The starting design is an 87-residue helical minibinder that lays its second and third helices against the target, an Hpt domain-containing protein from unclassified Lachnospiraceae.

Target sequence: MDLQTKMRLERLGMDVPSTLARFLDNEKMLIKFLKKFEADDNMVKLTAAIKGGDVKTAFEAAHVLKGISANLSLGNLNTLISEQTELLRKEHLTQAGKMLPEVQEAYDEAKQIISILKV

Starting binder: SFDVSGFSAEDLRLIKRLMLEILEDLLDYFKKVGDEDNVELTEDFIEMIEDVDFEDEDNREKVEDLIDTFFMFFYFVIEYIESRLKQ

Co-folded model of the target and the binder:
């Protein structure tokens, strides 16, 4: 993996050596899975569900984002979405809603960086 | 994260076989729809799984990582299919 790609992924909170080890050192496969995350619509679902007061749908979307961000080692997003998921599990919708700007910002940064990665 | 500590060698052999069978069916699907990027990804993933002995206790962490990755891949496939049905 070249230094520029490594630095970009580190900005997302990724431990690149341990993440590559999880993918058996297959950089190409890691990047392909990151590209699939870019097309995922759970952030849109999460935002709409929180604004609509639908805590069950919000929890389901957050839980998926938590799982995917953990598997792809998107540490900045995963930290925030993990906290928001717990708030939603406890049905603390207002507190979860207050986290939306931070979660959205981490998600948008991940998408921006992933969009410029070359397979 | 998937935990295989309670699985027998026979269970792990079965899990590997089922994962590969599902991936081979997905490979045929992507070839049929002409999605070359997903064909290549699925072929690479099949090879990665084939190269790991699931019954070797030294590979336990690798096996758990492969199973986690398989579930994430399958989730993305479901999203792929859903998006095509909405077209």

Every structure and outcome here is a model's prediction, and none has been tested by experiment.

On binder helix 2, L41, F45 and M48 cover the target's M29, while E40 pairs with the target's K28 and K32. On helix 3, T69, M72, F73 and F76 gather around the target's F33. At one edge, binder K62 and D65 lie against the target's L24 and R22 respectively; at the other, binder Y75 hydrogen-bonds to the target's N42. Each round changes the best design so far, called the reference, and is compared with it.

## Round 1: positions 24, 62 and 65

The changes are E24→Q, K62→N and D65→Y, and the predicted verdict is an improved binder. In helix 3, D65 touched only the target's R22, whereas tyrosine spreads across A21, R22 and L24. Binder D68 also gains a salt bridge to R22. N62 keeps the lysine's contact with L24, and position 24, in helix 1, has no lasting contact either way. The broad ring is a plausible source of the gain, though it is not tested alone. All three changes enter the reference.

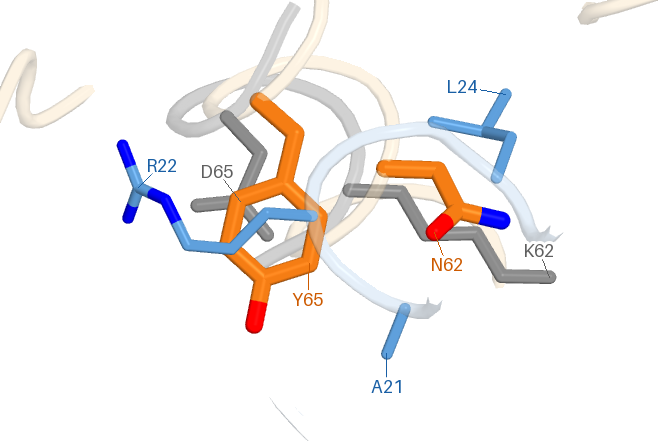
D65→Y and K62→N beside the target's A21, R22 and L24, with old side chains in gray, new ones in orange and target residues in blue. Throughout, dashed lines are the polar contacts of just the one model drawn; the text goes by what most predictions agree on, which may be fewer bonds.

## Round 2: positions 41, 44 and 65

On this prediction, L41→H, D44→E and Y65→K together make binding much weaker. Histidine meets the same target residues as leucine did (M29, K32, F33 and K36), but brings polar atoms into a largely greasy site. E44 keeps the aspartate's salt bridge to target K28 and loses the one to K32. K65 hydrogen-bonds to the target's A21 backbone, but sets a positive charge beside R22, whose bridge to binder D68 disappears. Any of these could contribute, and none is kept.

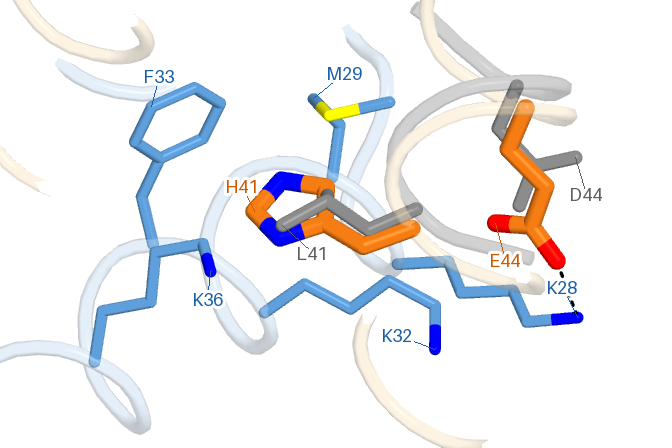
L41→H and D44→E with the target's K28, M29, K32, F33 and K36.

## Round 3: position 62

For the N62→L variant, the predicted strength of binding shrinks sharply. Asparagine rested against the target's L24, while leucine only grazes L24 and R22. Other contacts go too: binder L41 with M29, D44 with K28, and Y65 with A21. This suggests that the binder shifts as a whole, although the contacts do not show why. A hydrophobic neighbor evidently does not guarantee that leucine will fit. N62 stays.

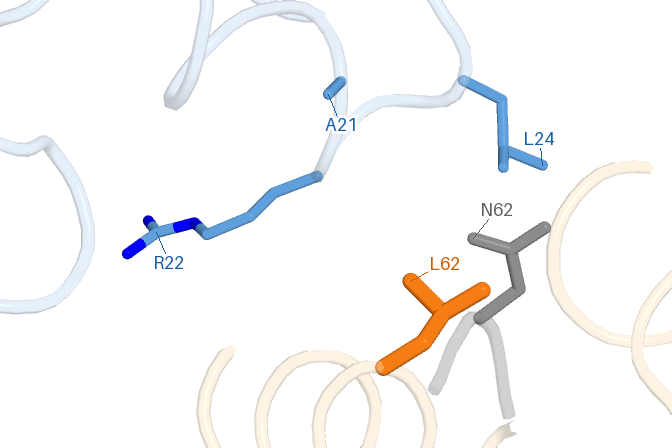
N62→L near the target's A21, R22 and L24.

## Round 4: position 44

Should the binder carry D44→E alone, its affinity is expected to hold about steady. The longer acid gives up the salt bridge to target K32 but keeps K28, hydrogen-bonds to N26 and leans on M29. The trade appears even, which points to H41 or K65 as the likelier trouble in round 2. The reference keeps D44.

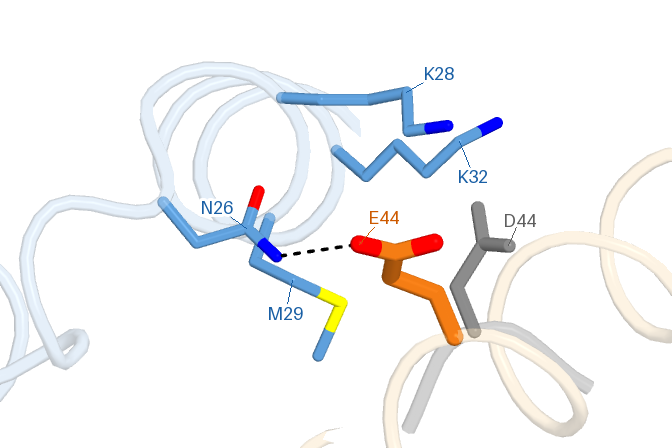
D44→E among the target's N26, K28, M29 and K32.

## Round 5: position 41

With L41→F, the modelled verdict is a better binder. Like leucine, phenylalanine sits among the target's M29, K32, F33 and K36. Its larger ring probably fills the space between methionine, aromatic ring and lysine stems more completely. The gain comes even though binder D68 loses its salt bridge to R22. F41 joins the reference.

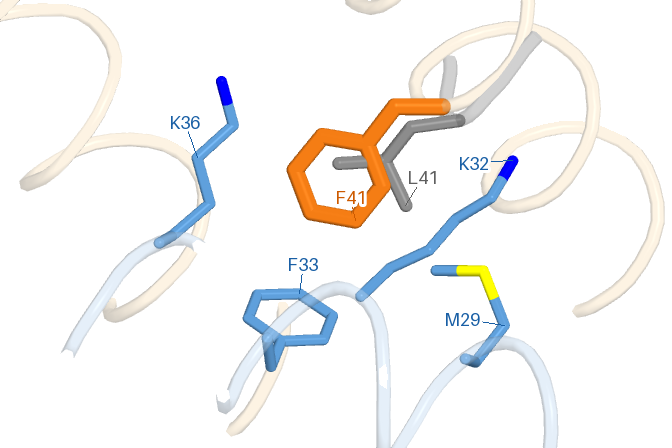
L41→F against the target's M29, K32, F33 and K36.

## Round 6: positions 62, 65 and 72

Combining N62→P, Y65→M and M72→Y is predicted to weaken binding greatly. Proline still touches the target's L24, but lacks the backbone NH that helices use for hydrogen bonding. M65 trades target A21 for F23. M72 lay against the target's F23, F33, N71 and L72, whereas tyrosine reaches only F33 and I68, and binder F73 comes away from F33. The rigid ring may fit poorly here, but its effect cannot be separated from the others. All three are dropped.

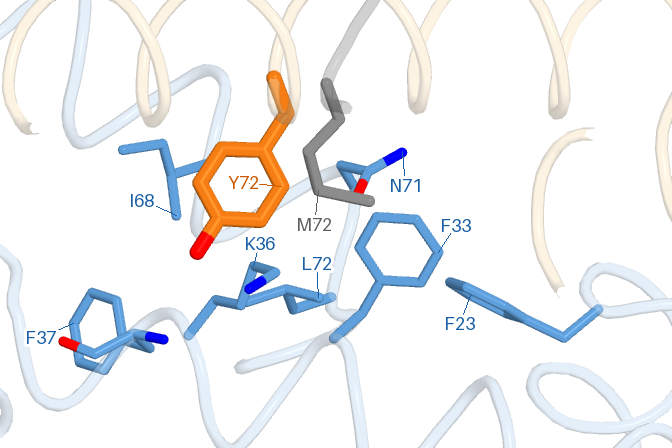
M72→Y with target residues including F23, F33, I68, N71 and L72.

## Round 7: positions 65, 75 and 76

For the variant with Y65→V, Y75→V and F76→Y, computed binding strength drops steeply. V65 retains only the target's R22. V75 loses the tyrosine's hydrogen bonds to target D40 and N42 and its contact with V64 and I68. F76 touched the target's F33, K36, F37 and I68, but Y76 holds only K36, perhaps because its hydroxyl is hard to bury. Helix 3 thus loses contact at both ends, and the reference stands.

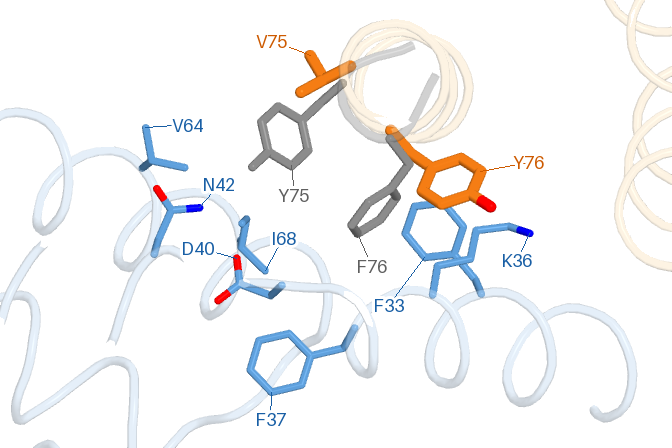
F76→Y and Y75→V facing the target's F33, K36, F37, D40, N42, V64 and I68.

## Round 8: positions 69, 72 and 83

If the binder carries T69→L, M72→L and S83→K, its predicted affinity rises. Threonine touched only the target's F33; leucine, larger and nonpolar, reaches F23 as well. L72 lets go of F23 but keeps the target's F33, N71 and L72. K83 hydrogen-bonds to the target's A39 backbone, where serine had no stable partner. Binder F45 gains F33, while F76 loses F33 and F37. Better hydrophobic coverage and the new hydrogen bond may both help, and the three changes are carried forward together.

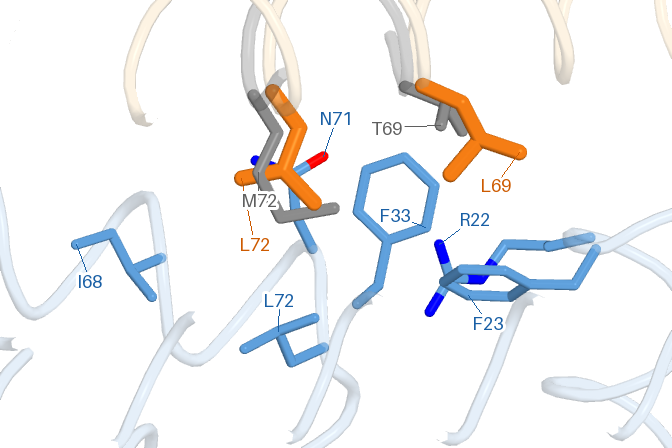
M72→L and T69→L with target residues including F23, F33, N71 and L72.

## Round 9: positions 17, 32 and 62

R17→E, K32→S and N62→K give a binder predicted to be roughly equivalent. Binder positions 17 and 32, in helix 1, stay clear of the target, and lysine at 62 touches target L24 as asparagine does. Given round 3, position 62 seems to accept polar side chains more readily than leucine. The reference is unchanged.

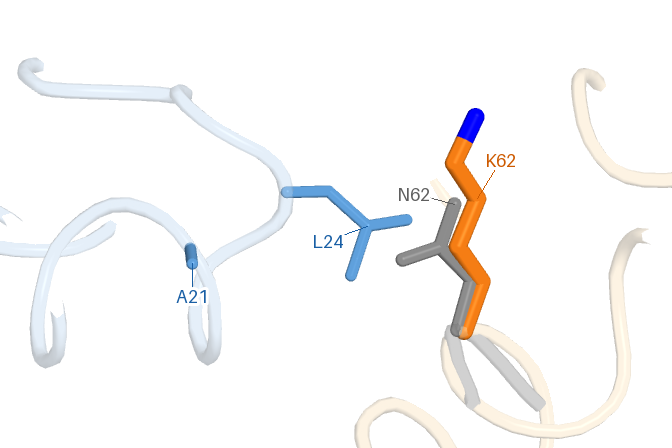
N62→K beside the target's A21 and L24.

## Round 10: positions 40, 72 and 76

By this prediction, E40→K, L72→A and F76→W leave binding far weaker. The model cannot place the binder reliably, so only the old contacts can guide us. E40 paired with the target's K32, which a lysine would repel. Alanine removes most of a side chain that met the target's F33, N71 and L72, and tryptophan adds bulk beside its K36. Each is a reasonable suspect, and none is retained.

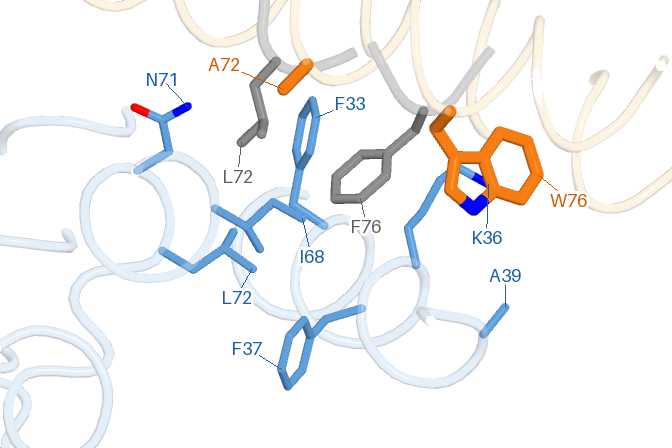
F76→W and L72→A with target residues including F33, K36, N71 and L72.

## Round 11: position 75

With Y75→V alone, the modelled strength of binding persists. Valine touches the target's I68 but loses V64 and the hydrogen bond to N42. Possibly in compensation, binder L72 picks up I68, F73 picks up K36 and F76 regains F37, while E79 is no longer close to the like-charged target D41. The tyrosine appears dispensable here, so suspicion for round 7 shifts toward V65 and Y76. The reference keeps Y75.

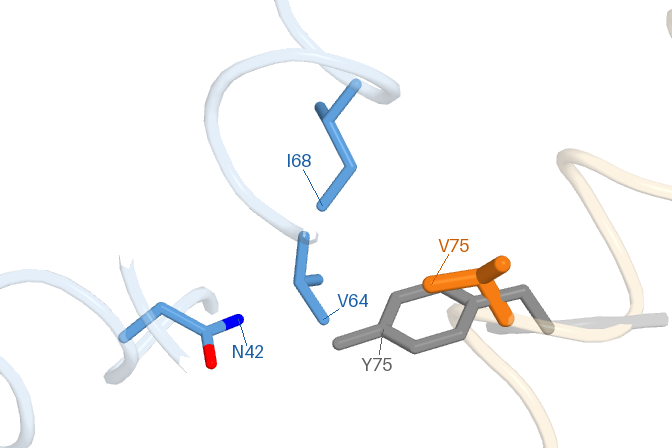
Y75→V near the target's N42, V64 and I68.

## Round 12: position 32

Should the binder carry K32→S, its computed affinity will stay much the same. This is the binder's own K32, in helix 1, and neither it nor the serine engages the target. The change is not adopted.

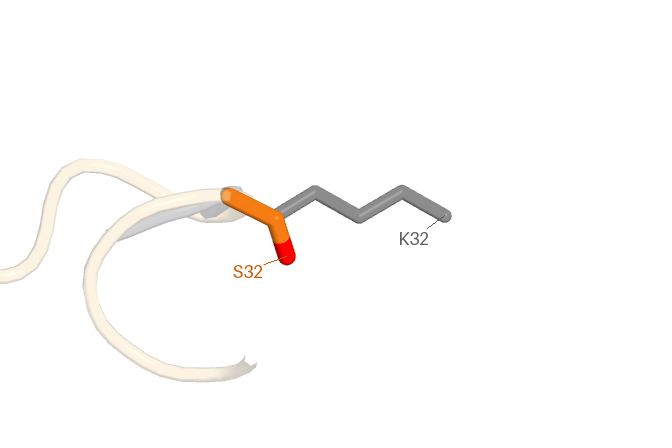
K32→S on the binder, with no target residue near enough to draw.

## Round 13: position 45

For F45→W, the predicted verdict is an impaired binder. Tryptophan contacts the target's M29 and F33, as phenylalanine did, but its neighbors rearrange. Binder M48 leaves F23 and gains N26, and L69 loses F33, although F76 gains F33 and F37. The larger ring probably crowds a cluster that is already well filled. F45 stays.

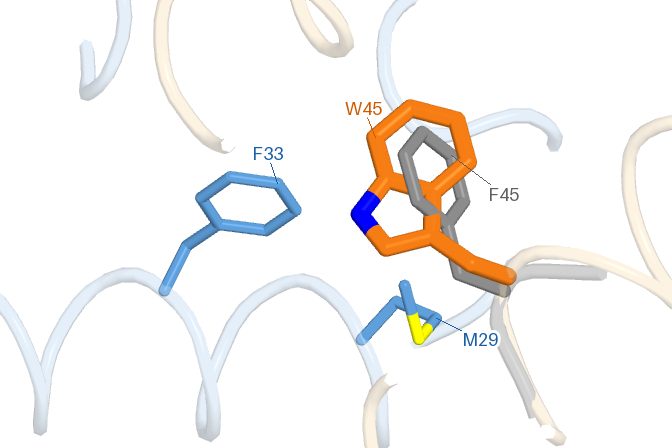
F45→W against the target's M29 and F33.

## Round 14: positions 40, 66 and 83

In the model, E40→R, L66→F and K83→I make binding much weaker. Arginine loses the salt bridge to target K32 and scarcely reaches it, and isoleucine loses the hydrogen bond to the A39 backbone. F66 still meets target L24, but binder M48 slips off F23 and L24, and Y65 off A21. New hydrogen bonds from N62 to the A21 and R22 backbone do not make up for this. As in round 10, a positive charge at 40 accompanies a large loss, without being isolated. The changes are discarded.

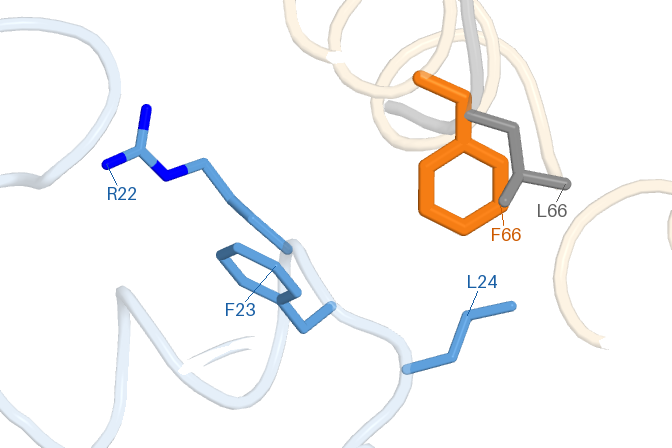
L66→F beside the target's R22, F23 and L24.

## Round 15: positions 32, 46 and 86

With K32→S, I46→M and K86→A, predicted binding strength is largely preserved. These binder positions, one in each helix, make no sustained contact with the target before or after. The target's F33 exchanges binder F45 for F76, with little apparent consequence. The reference remains.

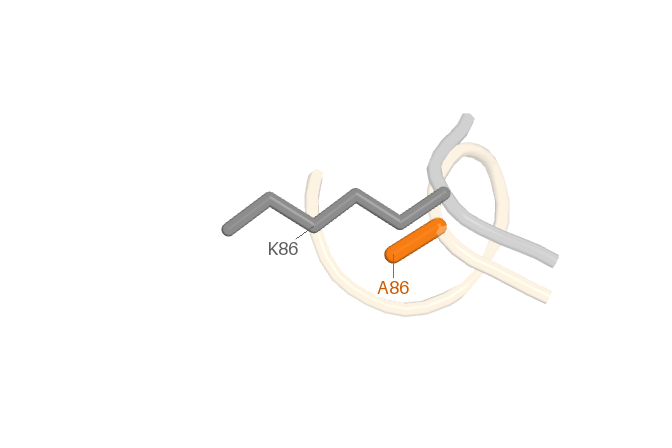
K86→A on the binder, with no target residue in drawing range.

## Round 16: positions 62, 75 and 81

If the binder carries N62→K, Y75→V and I81→V, its affinity is expected to stay about level. K62 keeps target L24, V75 keeps only I68, and position 81 lies outside the interface. Binder E79 now hydrogen-bonds to target N42 and E82 pairs with K45, perhaps offsetting the lost tyrosine. None of these changes is carried forward.

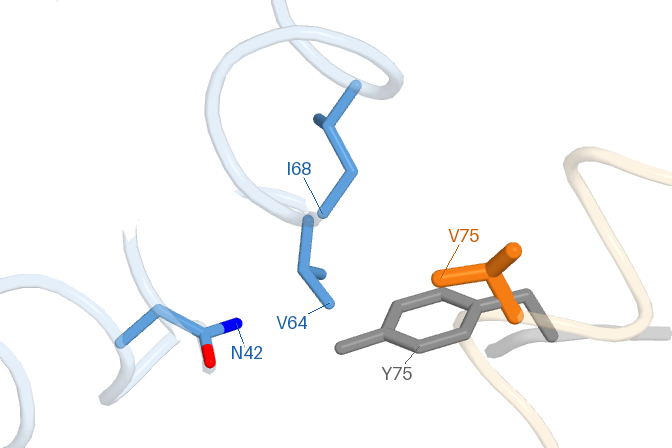
Y75→V with the target's N42, V64 and I68.

## What the target asks of a binder

The best design is the one from round 8, carrying E24→Q, L41→F, K62→N, D65→Y, T69→L, M72→L and S83→K. Its interface is modelled with confidence, and it is predicted to bind far better than the start.

Final binder: SFDVSGFSAEDLRLIKRLMLEILQDLLDYFKKVGDEDNVEFTEDFIEMIEDVDFEDEDNRENVEYLIDLFFLFFYFVIEYIEKRLKQ

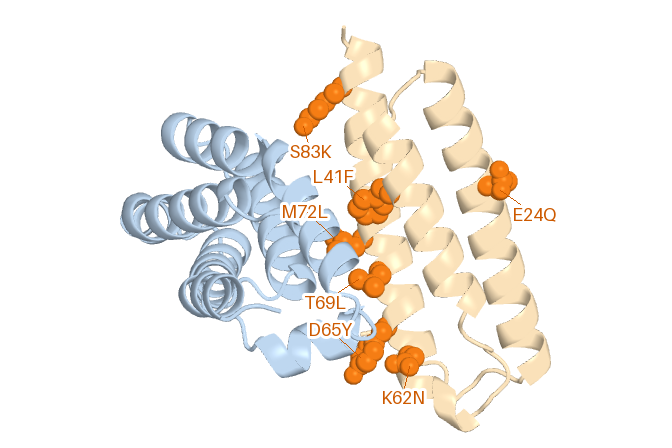
The whole final complex, with the target in pale blue, the binder in pale orange and side chains that differ from the start as orange spheres.

The predictions favor a close-fitting hydrophobic core over the target's F23, M29 and F33, supplied by binder F41, F45, M48, L69, L72 and F73. Size matters position by position: phenylalanine beats leucine at 41, yet tryptophan does worse than phenylalanine at 45. The leucines at 69 and 72 are supported only as a group with K83.

Around that core, the predictions favor acids at binder 40 and 44 facing the target's K28 and K32, tyrosine at 65 across A21, R22 and L24, and asparagine or lysine at 62. They also favor keeping F76 beside target K36 and K83 within reach of the A39 backbone. Position 75 accepts tyrosine or valine, and the changes tried away from the interface show little effect.

The clearest things to avoid are leucine at 62 and tryptophan at 45, each tested alone. Positive charge at 40, histidine at 41, proline at 62, replacements for Y65 or F76, phenylalanine at 66, tyrosine or alanine at 72, and isoleucine at 83 also deserve caution, though their poor predictions all come from combined changes.